How does a small helical protein grip a surface that mixes oily side chains with charged ones? The site here, on the head-tail joining protein from Victivallis, spans helix, strands and loops, and a partner must cover its nonpolar groups without leaving charges stranded away from water. All structures and outcomes described here come from computation, and none has been measured.

The target, possibly one domain of the full protein, is: MRMGLAEQFAADLNRMIEASPTEFGYAGSTLTGRRSKLSSEFTLGDYGVQSGYKFSLRVPRSALPRMPREGELVTIGAEEFRILNPVEIDALGVSVLLHLGGESD

The starting design, a 65-residue minibinder, is: SDDYDNLLNKFQQVKDLFAKIKRDPEAKKEAISILEESIDIAKKKGIDQVFIDIFQKYLDMAKNA

Predicted complex (target, then binder):
């Protein structure tokens, strides 16, 4: 039952993500992720930036009831946001990066 | 860019270097360098202690590899 090195890295990445939790509603559940804002250079690289992008949430993959898709609703407090493309899985495969925009997209 | 995102990217770089650390002395040197830099940034910027603790753990591992 030893945790291998790859599993150690994955667990520690999750600990880093959870270090500054932001609660949000998704798919009927309350979840925790880390709020950030990616540089426009990163979000423009492979795709055009979606109109109305505001910020990102990094979420442990294990906490999600399903893989999120573009257009799904996320709530933070009283505010509603929509998931924009792309929905990205990190290189370690343990977190999902959501790009969120306002309702008035 | 966000300092947290920068440090997460550095952690990913360390993971990639650790995959070859035993067979590549330059990977060991580079991993140590990135880990020391990451700890310095986290302390200087007041980043959550969890980051410092985790980077220090891997720094110790890299030095003993």

Each round mutates the binder, starting from the best design so far, and is judged against that design.

Problem: Round 1 is Gln12Gly + Tyr58Ile. Gln12, in the binder's first helix, has no steady contact. Tyr58, in its third, lies against target Phe9 and Asp12 and hydrogen-bonds to Asp12 and the backbone of Gln8 and Phe9. What happens?

Solution: The variant underperforms in silico. Ile58 keeps only the contact with Phe9, and Gly12 makes no lasting contact. The lost hydrogen bonds are a likely cause, though glycine may also loosen the helix.

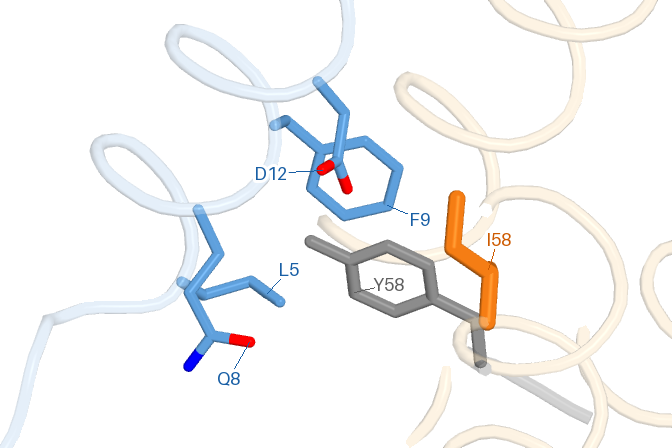
Tyr58Ile near target Gln8, Phe9 and Asp12, with the old side chain gray, the new one orange and target residues blue. In every panel, a dashed line is a polar contact in that particular model; only those that persist from model to model count as bonds in the text.

Problem: Round 2 brings Tyr4Lys + Asp48Gln. Tyr4, early in the first helix, rests on target Arg34, and Asp48, in a loop, on target Ala19. How does the pair fare?

Solution: It is expected to be a weaker binder. Gln48 still meets Ala19, but Lys4 only grazes target Ser20. Replacing a ring with a positive charge near arginine may be the cost.

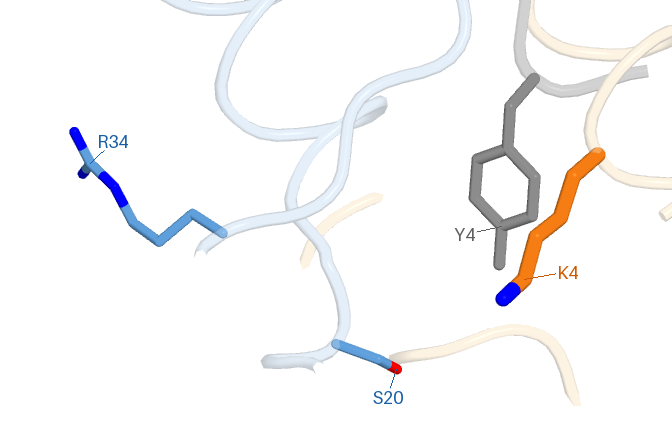
Tyr4Lys with target Ser20 and Arg34.

Problem: In round 3, Lys15Trp changes a first-helix residue lying against target Phe9 and Leu92. What does a large ring do here?

Solution: Predicted binding is about the same, so Lys15 stays. Trp15 adds target Leu5, Ala6 and Ala91 to those neighbors, but the wider contact brings no evident gain.

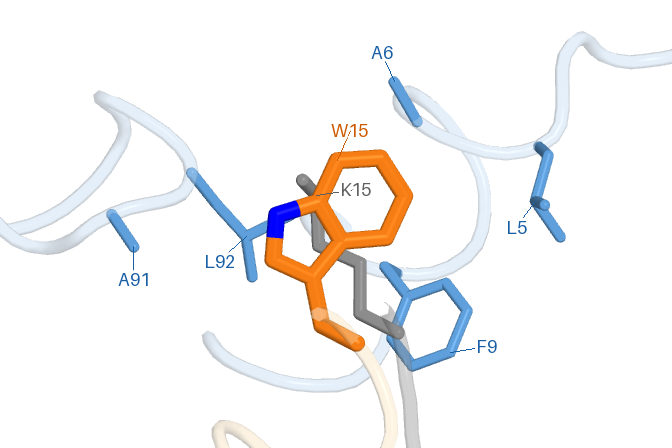
Lys15Trp among target Leu5, Phe9, Ala91 and Leu92.

Problem: Round 4 is Phe18Val + Ile54His. Phe18, in the first helix, covers target Leu5 and Phe9, while Ile54, in the third, touches target Asp12, Arg15 and Met16. What follows?

Solution: The variant underperforms badly in silico, and its placement on the target is unreliable. Shrinking one nonpolar contact and making another polar could both contribute.

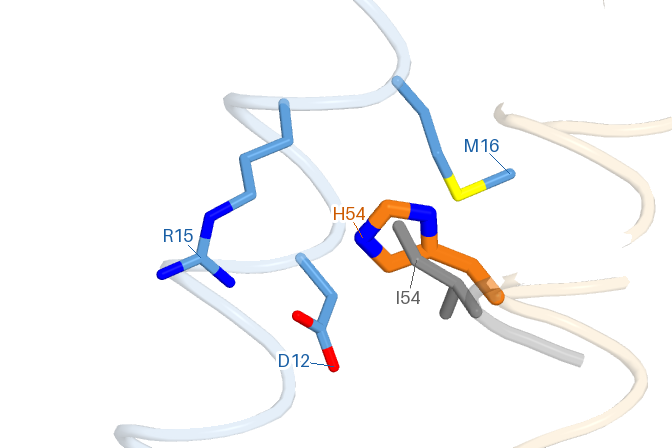
Ile54His with target Asp12, Arg15 and Met16.

Problem: Round 5 tries Asp2Trp + Lys57Thr. Asp2, in the opening loop, has no lasting contact, and Lys57, in the third helix, forms a salt bridge with target Asp12. What is the effect?

Solution: The mutations are predicted to destabilize the complex. The binder sits differently, with Thr57 on target Met16 and Trp2 finding no steady partner. The salt bridge may have helped fix the orientation.

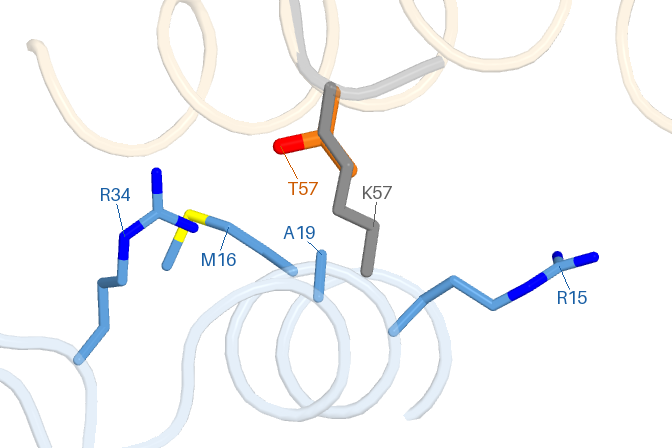
Lys57Thr near target Arg15, Met16 and Ala19, with the designs superimposed.

Problem: Round 6 pairs Asp5Met + Lys57Leu. Asp5, in the first helix, only brushes target Arg34, Ser36 and Lys37, while Lys57 pairs with target Asp12. How do two nonpolar replacements do?

Solution: A much weaker binder is expected, and no dependable arrangement emerges. Leucine cannot form the salt bridge, but the share owed to Met5 is unknown.

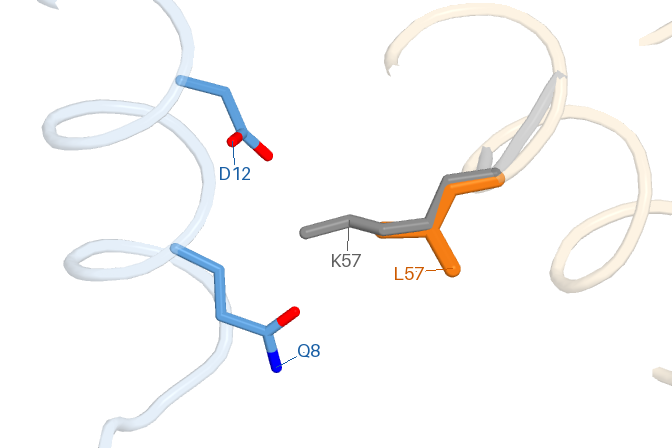
Lys57Leu near target Gln8 and Asp12, with the designs superimposed.

Problem: Val14Trp, in round 7, enlarges a first-helix residue touching target Phe9. What comes of the added bulk?

Solution: It underperforms in silico. Trp14 still touches just Phe9, and binder Phe11 loses contact with target Asp12, suggesting that the ring disturbs nearby packing.

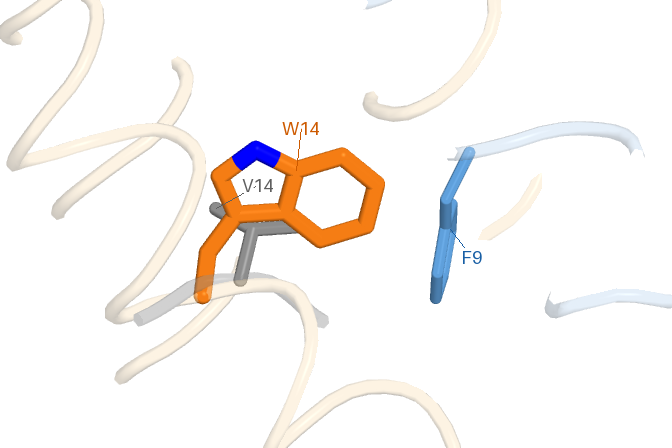
Val14Trp beside target Phe9.

Problem: Round 8 makes Gln12Lys, at a first-helix position without a steady partner. Does the charge matter?

Solution: The predicted stability of the complex is essentially unchanged, and Gln12 stays. Lys12 reaches target Leu13 but forms no salt bridge, which may explain the indifference.

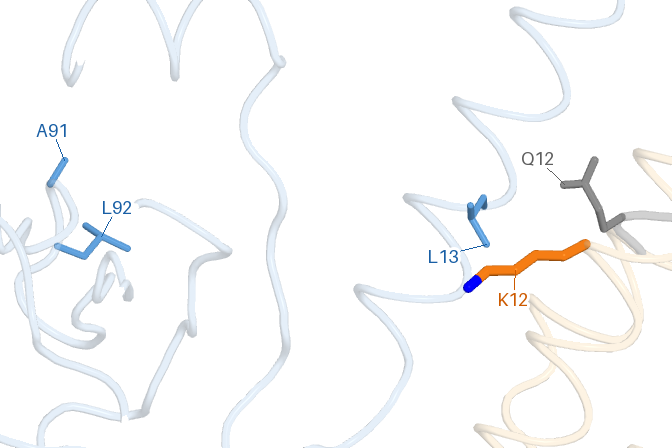
Gln12Lys near target Leu13, Ala91 and Leu92.

Problem: Round 9 is Leu8Ile, where the first helix meets target Met16. What does moving the side chain's branch do?

Solution: The two designs perform alike in silico, so Leu8 remains. Ile8 rests on target Ile17 instead, apparently trading one nonpolar contact for a comparable one.

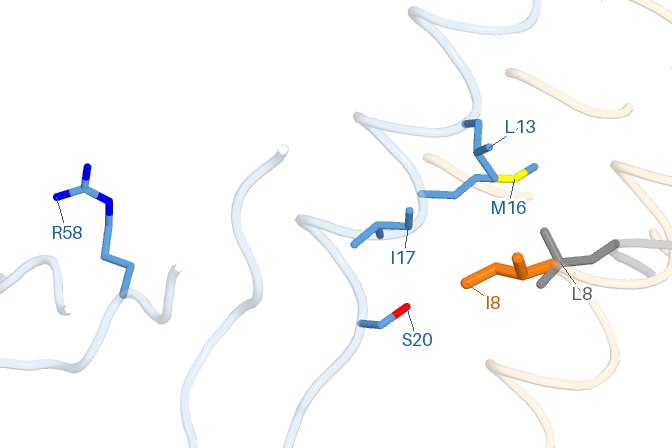
Leu8Ile near target Leu13, Met16 and Ile17.

Problem: Round 10 combines Leu8Thr + Ile54Val. Both original residues touch target Met16, and Ile54 also meets target Asp12 and Arg15. How do smaller side chains fare?

Solution: They are predicted to destabilize the complex. Thr8 merely skims target Met16, Arg34 and Arg58, and Val54 no longer reaches Arg15. Thinner packing at either position could be responsible.

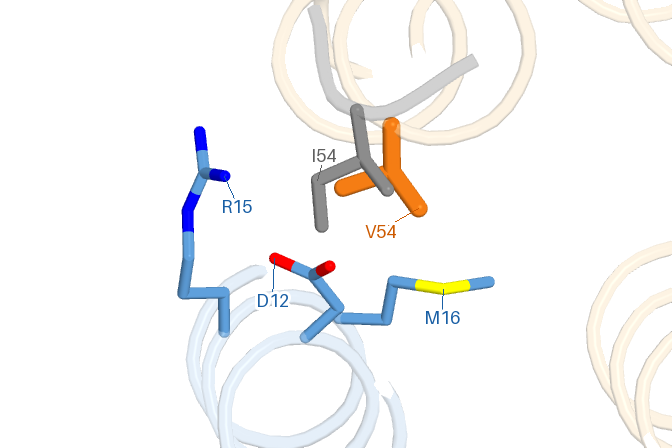
Ile54Val with target Asp12, Arg15 and Met16.

Problem: Round 11 applies Val50Glu + Phe51Ile to the third helix, where Val50 lies against target Arg15 and Phe51 against target Met16. What results?

Solution: The variant is expected to be a far weaker binder, with no trustworthy position on the target. Glutamate could in principle pair with arginine, but lost nonpolar cover from either mutation may count for more.

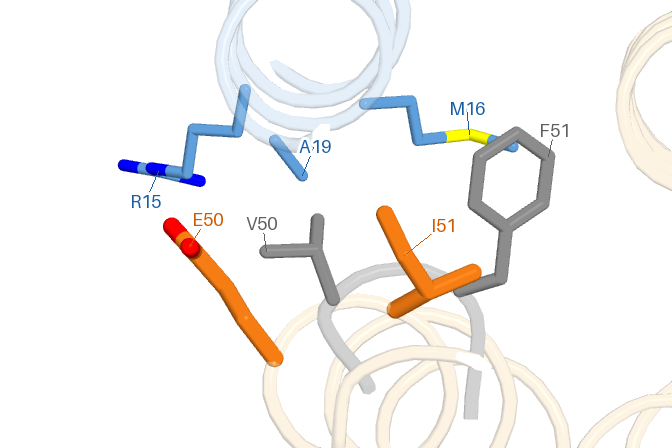
Val50Glu + Phe51Ile near target Arg15, Met16 and Ala19.

Problem: Round 12 is Asp5Tyr. The aspartate makes only glancing contact with target Arg34, Ser36 and Lys37. What happens when a ring replaces the charge?

Solution: The variant outperforms by a wide margin in silico and becomes the best design so far. Tyr5 lies against target Arg34, Arg35, Ser36, Ser56 and Leu97. Binder Tyr4 gains target Ala19, binder Leu8 gains Arg34, and binder Asn9 hydrogen-bonds to target Arg58. The broad ring probably fills space on the target's strands and extends the interface.

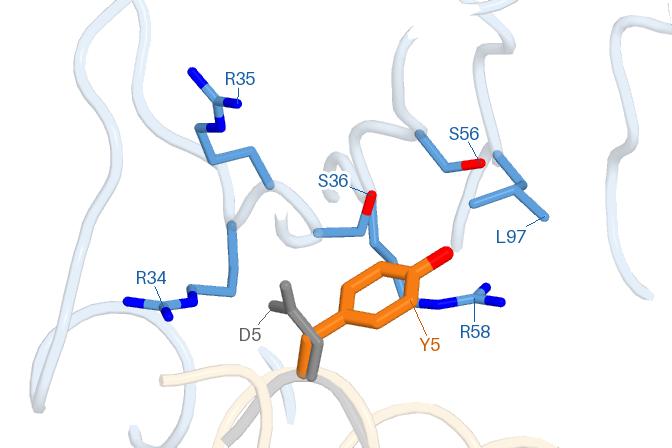
Asp5Tyr near target Arg34, Ser36, Ser56 and Leu97, with the designs superimposed.

Problem: Round 13 makes Tyr4Asn + Tyr5Ala. Tyr4 now rests on target Ala19 and Ser20, and Tyr5 on the patch around target Arg35 and Leu97. What is the outcome?

Solution: The pair is predicted to destabilize the complex greatly. Asn4 hydrogen-bonds to Ser20, but Ala5 has no steady contact, and binder Leu8, Asn9 and Gln12 lose contacts with target arginines. Removing Tyr5 probably undoes its benefit, though Asn4 may contribute.

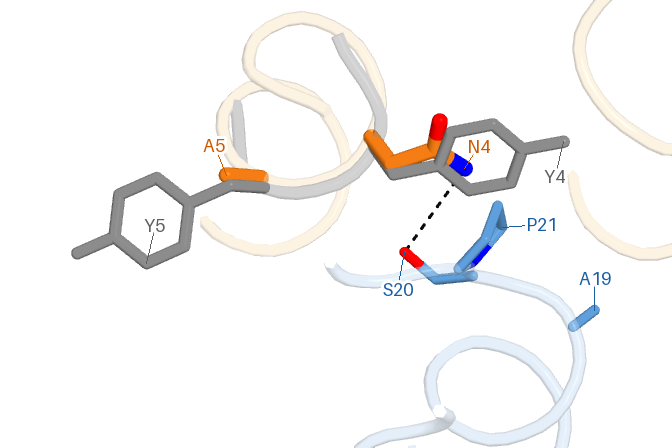
Tyr4Asn + Tyr5Ala near target Ala19, Ser20 and Pro21, with the designs superimposed.

Problem: Round 14 tests Leu8Trp + Lys57Leu. Leu8 sits among target Met16, Ile17 and Arg34, and Lys57 bridges to target Asp12. How does the complex respond?

Solution: Predicted binding is much weaker. The binder adopts another orientation, putting Trp8 on target Leu5 and Phe9 and Leu57 on Met16. Crowding at position 8, the missing salt bridge, or both may displace it.

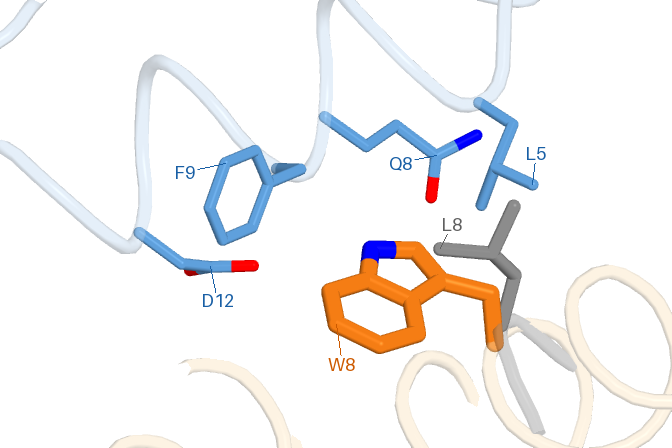
Leu8Trp near target Leu5, Phe9 and Asp12, with the designs superimposed.

Problem: Round 15 is Tyr5Lys + Gln12Leu. Tyr5 covers its patch on the strands, and Gln12 now touches target Arg58 and hydrogen-bonds to target Ser95. What do these swaps do?

Solution: The variant underperforms heavily in silico. Lys5 holds no steady contact, Leu12 just brushes target Leu13, and the hydrogen bond from binder Asn9 to Arg58 disappears. Lysine plausibly suits this arginine-rich patch poorly, although the mutations cannot be separated.

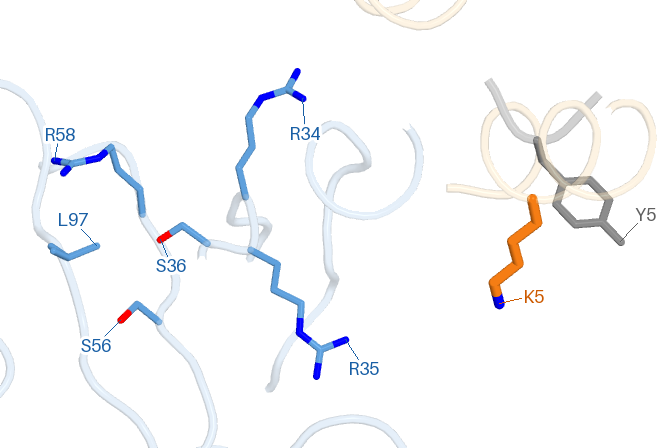
Tyr5Lys near target Arg34, Arg35, Arg58 and Leu97.

Problem: Round 16 brings Phe11Tyr + Lys15Ile, both in the first helix. Phe11 touches target Phe9, Asp12, Leu13 and Met16. Lys15 now lies against target Phe9, Asp90, Leu92 and Val94, forming a salt bridge with Asp90. How does this pair do?

Solution: It is expected to be a stronger binder and is carried forward. Tyr11 lets go of Asp12 but hydrogen-bonds to the backbone of Phe9, and Ile15 keeps the lysine's neighbors without the salt bridge. Binder Tyr5 and Gln12 gain hydrogen bonds to target Ser56 and Arg58, respectively. The added hydroxyl, a better match to the mostly oily surroundings of position 15, or both may explain the gain.

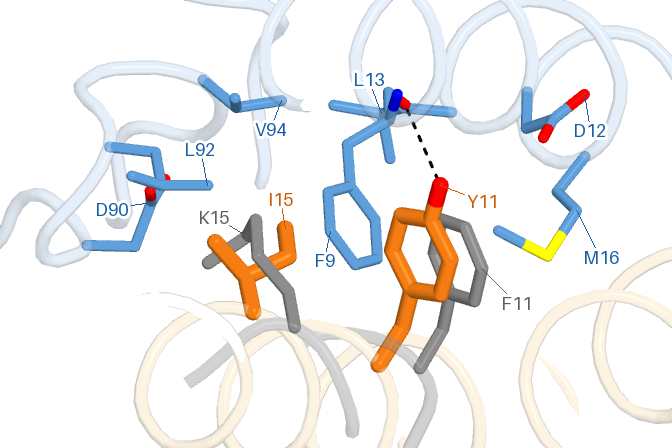
Phe11Tyr + Lys15Ile among target Phe9, Leu13, Asp90, Leu92 and Val94.

Problem: Round 17 tries Gln12Ala + Asp48Ser. Gln12 hydrogen-bonds to target Arg58 and touches target Asp90, while Asp48 rests on target Ala19. What does trimming them do?

Solution: Little changes in silico, and neither mutation is kept. Both new residues barely reach the target, while binder Tyr4 picks up target Arg34. The lost contacts appear dispensable, or are offset.

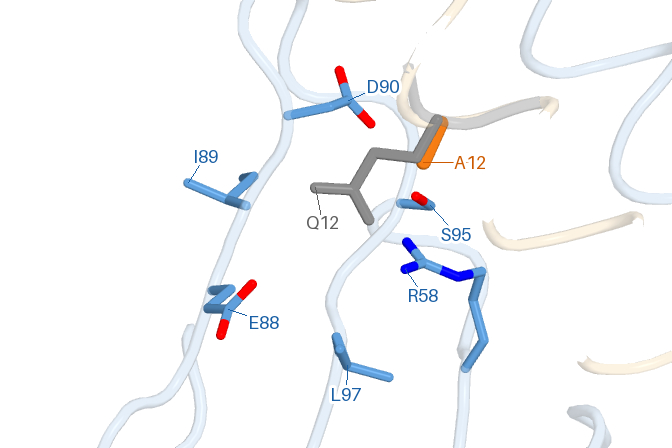
Gln12Ala near target Arg58, Asp90 and Ser95.

Problem: Round 18 is Ile54Arg, at the third-helix position touching target Asp12, Arg15 and Met16. How does a positive charge fare?

Solution: It is predicted to destabilize the complex severely. Arg54 forms a salt bridge with Asp12 and touches target Gln8, but leaves Met16 and lies near the like-charged Arg15. Binder Asp2 also loses contact with target Ser36 and Lys37. Repulsion and lost nonpolar packing probably outweigh the new ion pair.

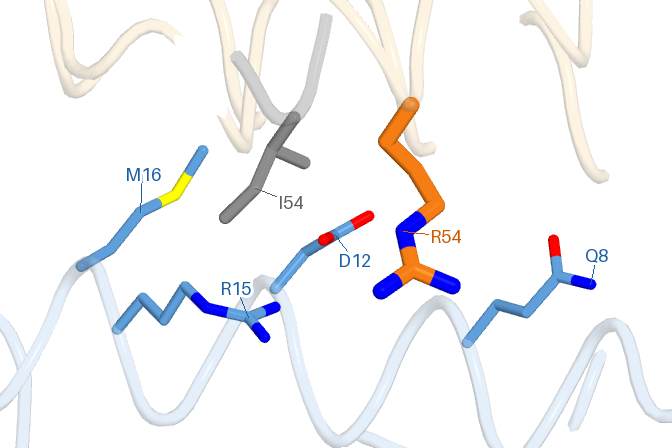
Ile54Arg with target Gln8, Asp12, Arg15 and Met16.

The best design overall carries Asp5Tyr + Phe11Tyr + Lys15Ile. It far outperforms the start in silico, and its interface is predicted with confidence.

Its sequence is: SDDYYNLLNKYQQVIDLFAKIKRDPEAKKEAISILEESIDIAKKKGIDQVFIDIFQKYLDMAKNA

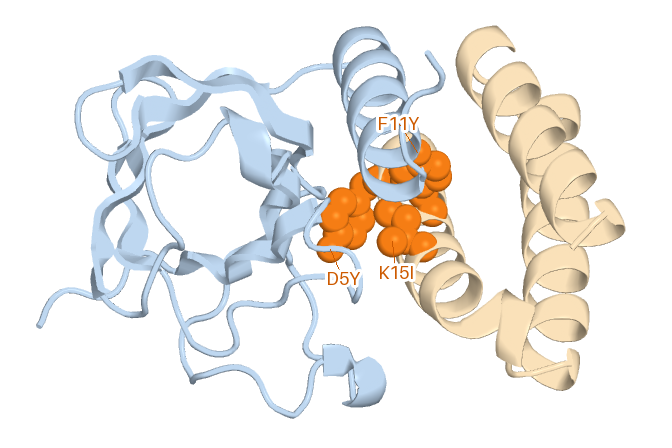
The final complex, with the target pale blue, the binder pale orange and side chains that differ from the start as orange spheres.

For this target, the predictions favor tyrosine at binder position 5, lying across the strands by target Arg35, Ser56 and Leu97. They also favor nonpolar cover over target Phe9 and Met16, supplied by binder Leu8, Val14, Phe18, Phe51 and Ile54, with Tyr11 and Ile15 supported as a pair. Beside target Asp12, they favor keeping the binder's Lys57 salt bridge and Tyr58 hydrogen bonds, though these were only changed alongside other mutations. Binder position 12 appears tolerant of lysine or alanine.

The clearest things to avoid are tryptophan at binder position 14 and arginine at 54, next to target Arg15. Paired mutations also caution against lysine at binder positions 4 and 5 and against shrinking the side chains that cover the target's helix.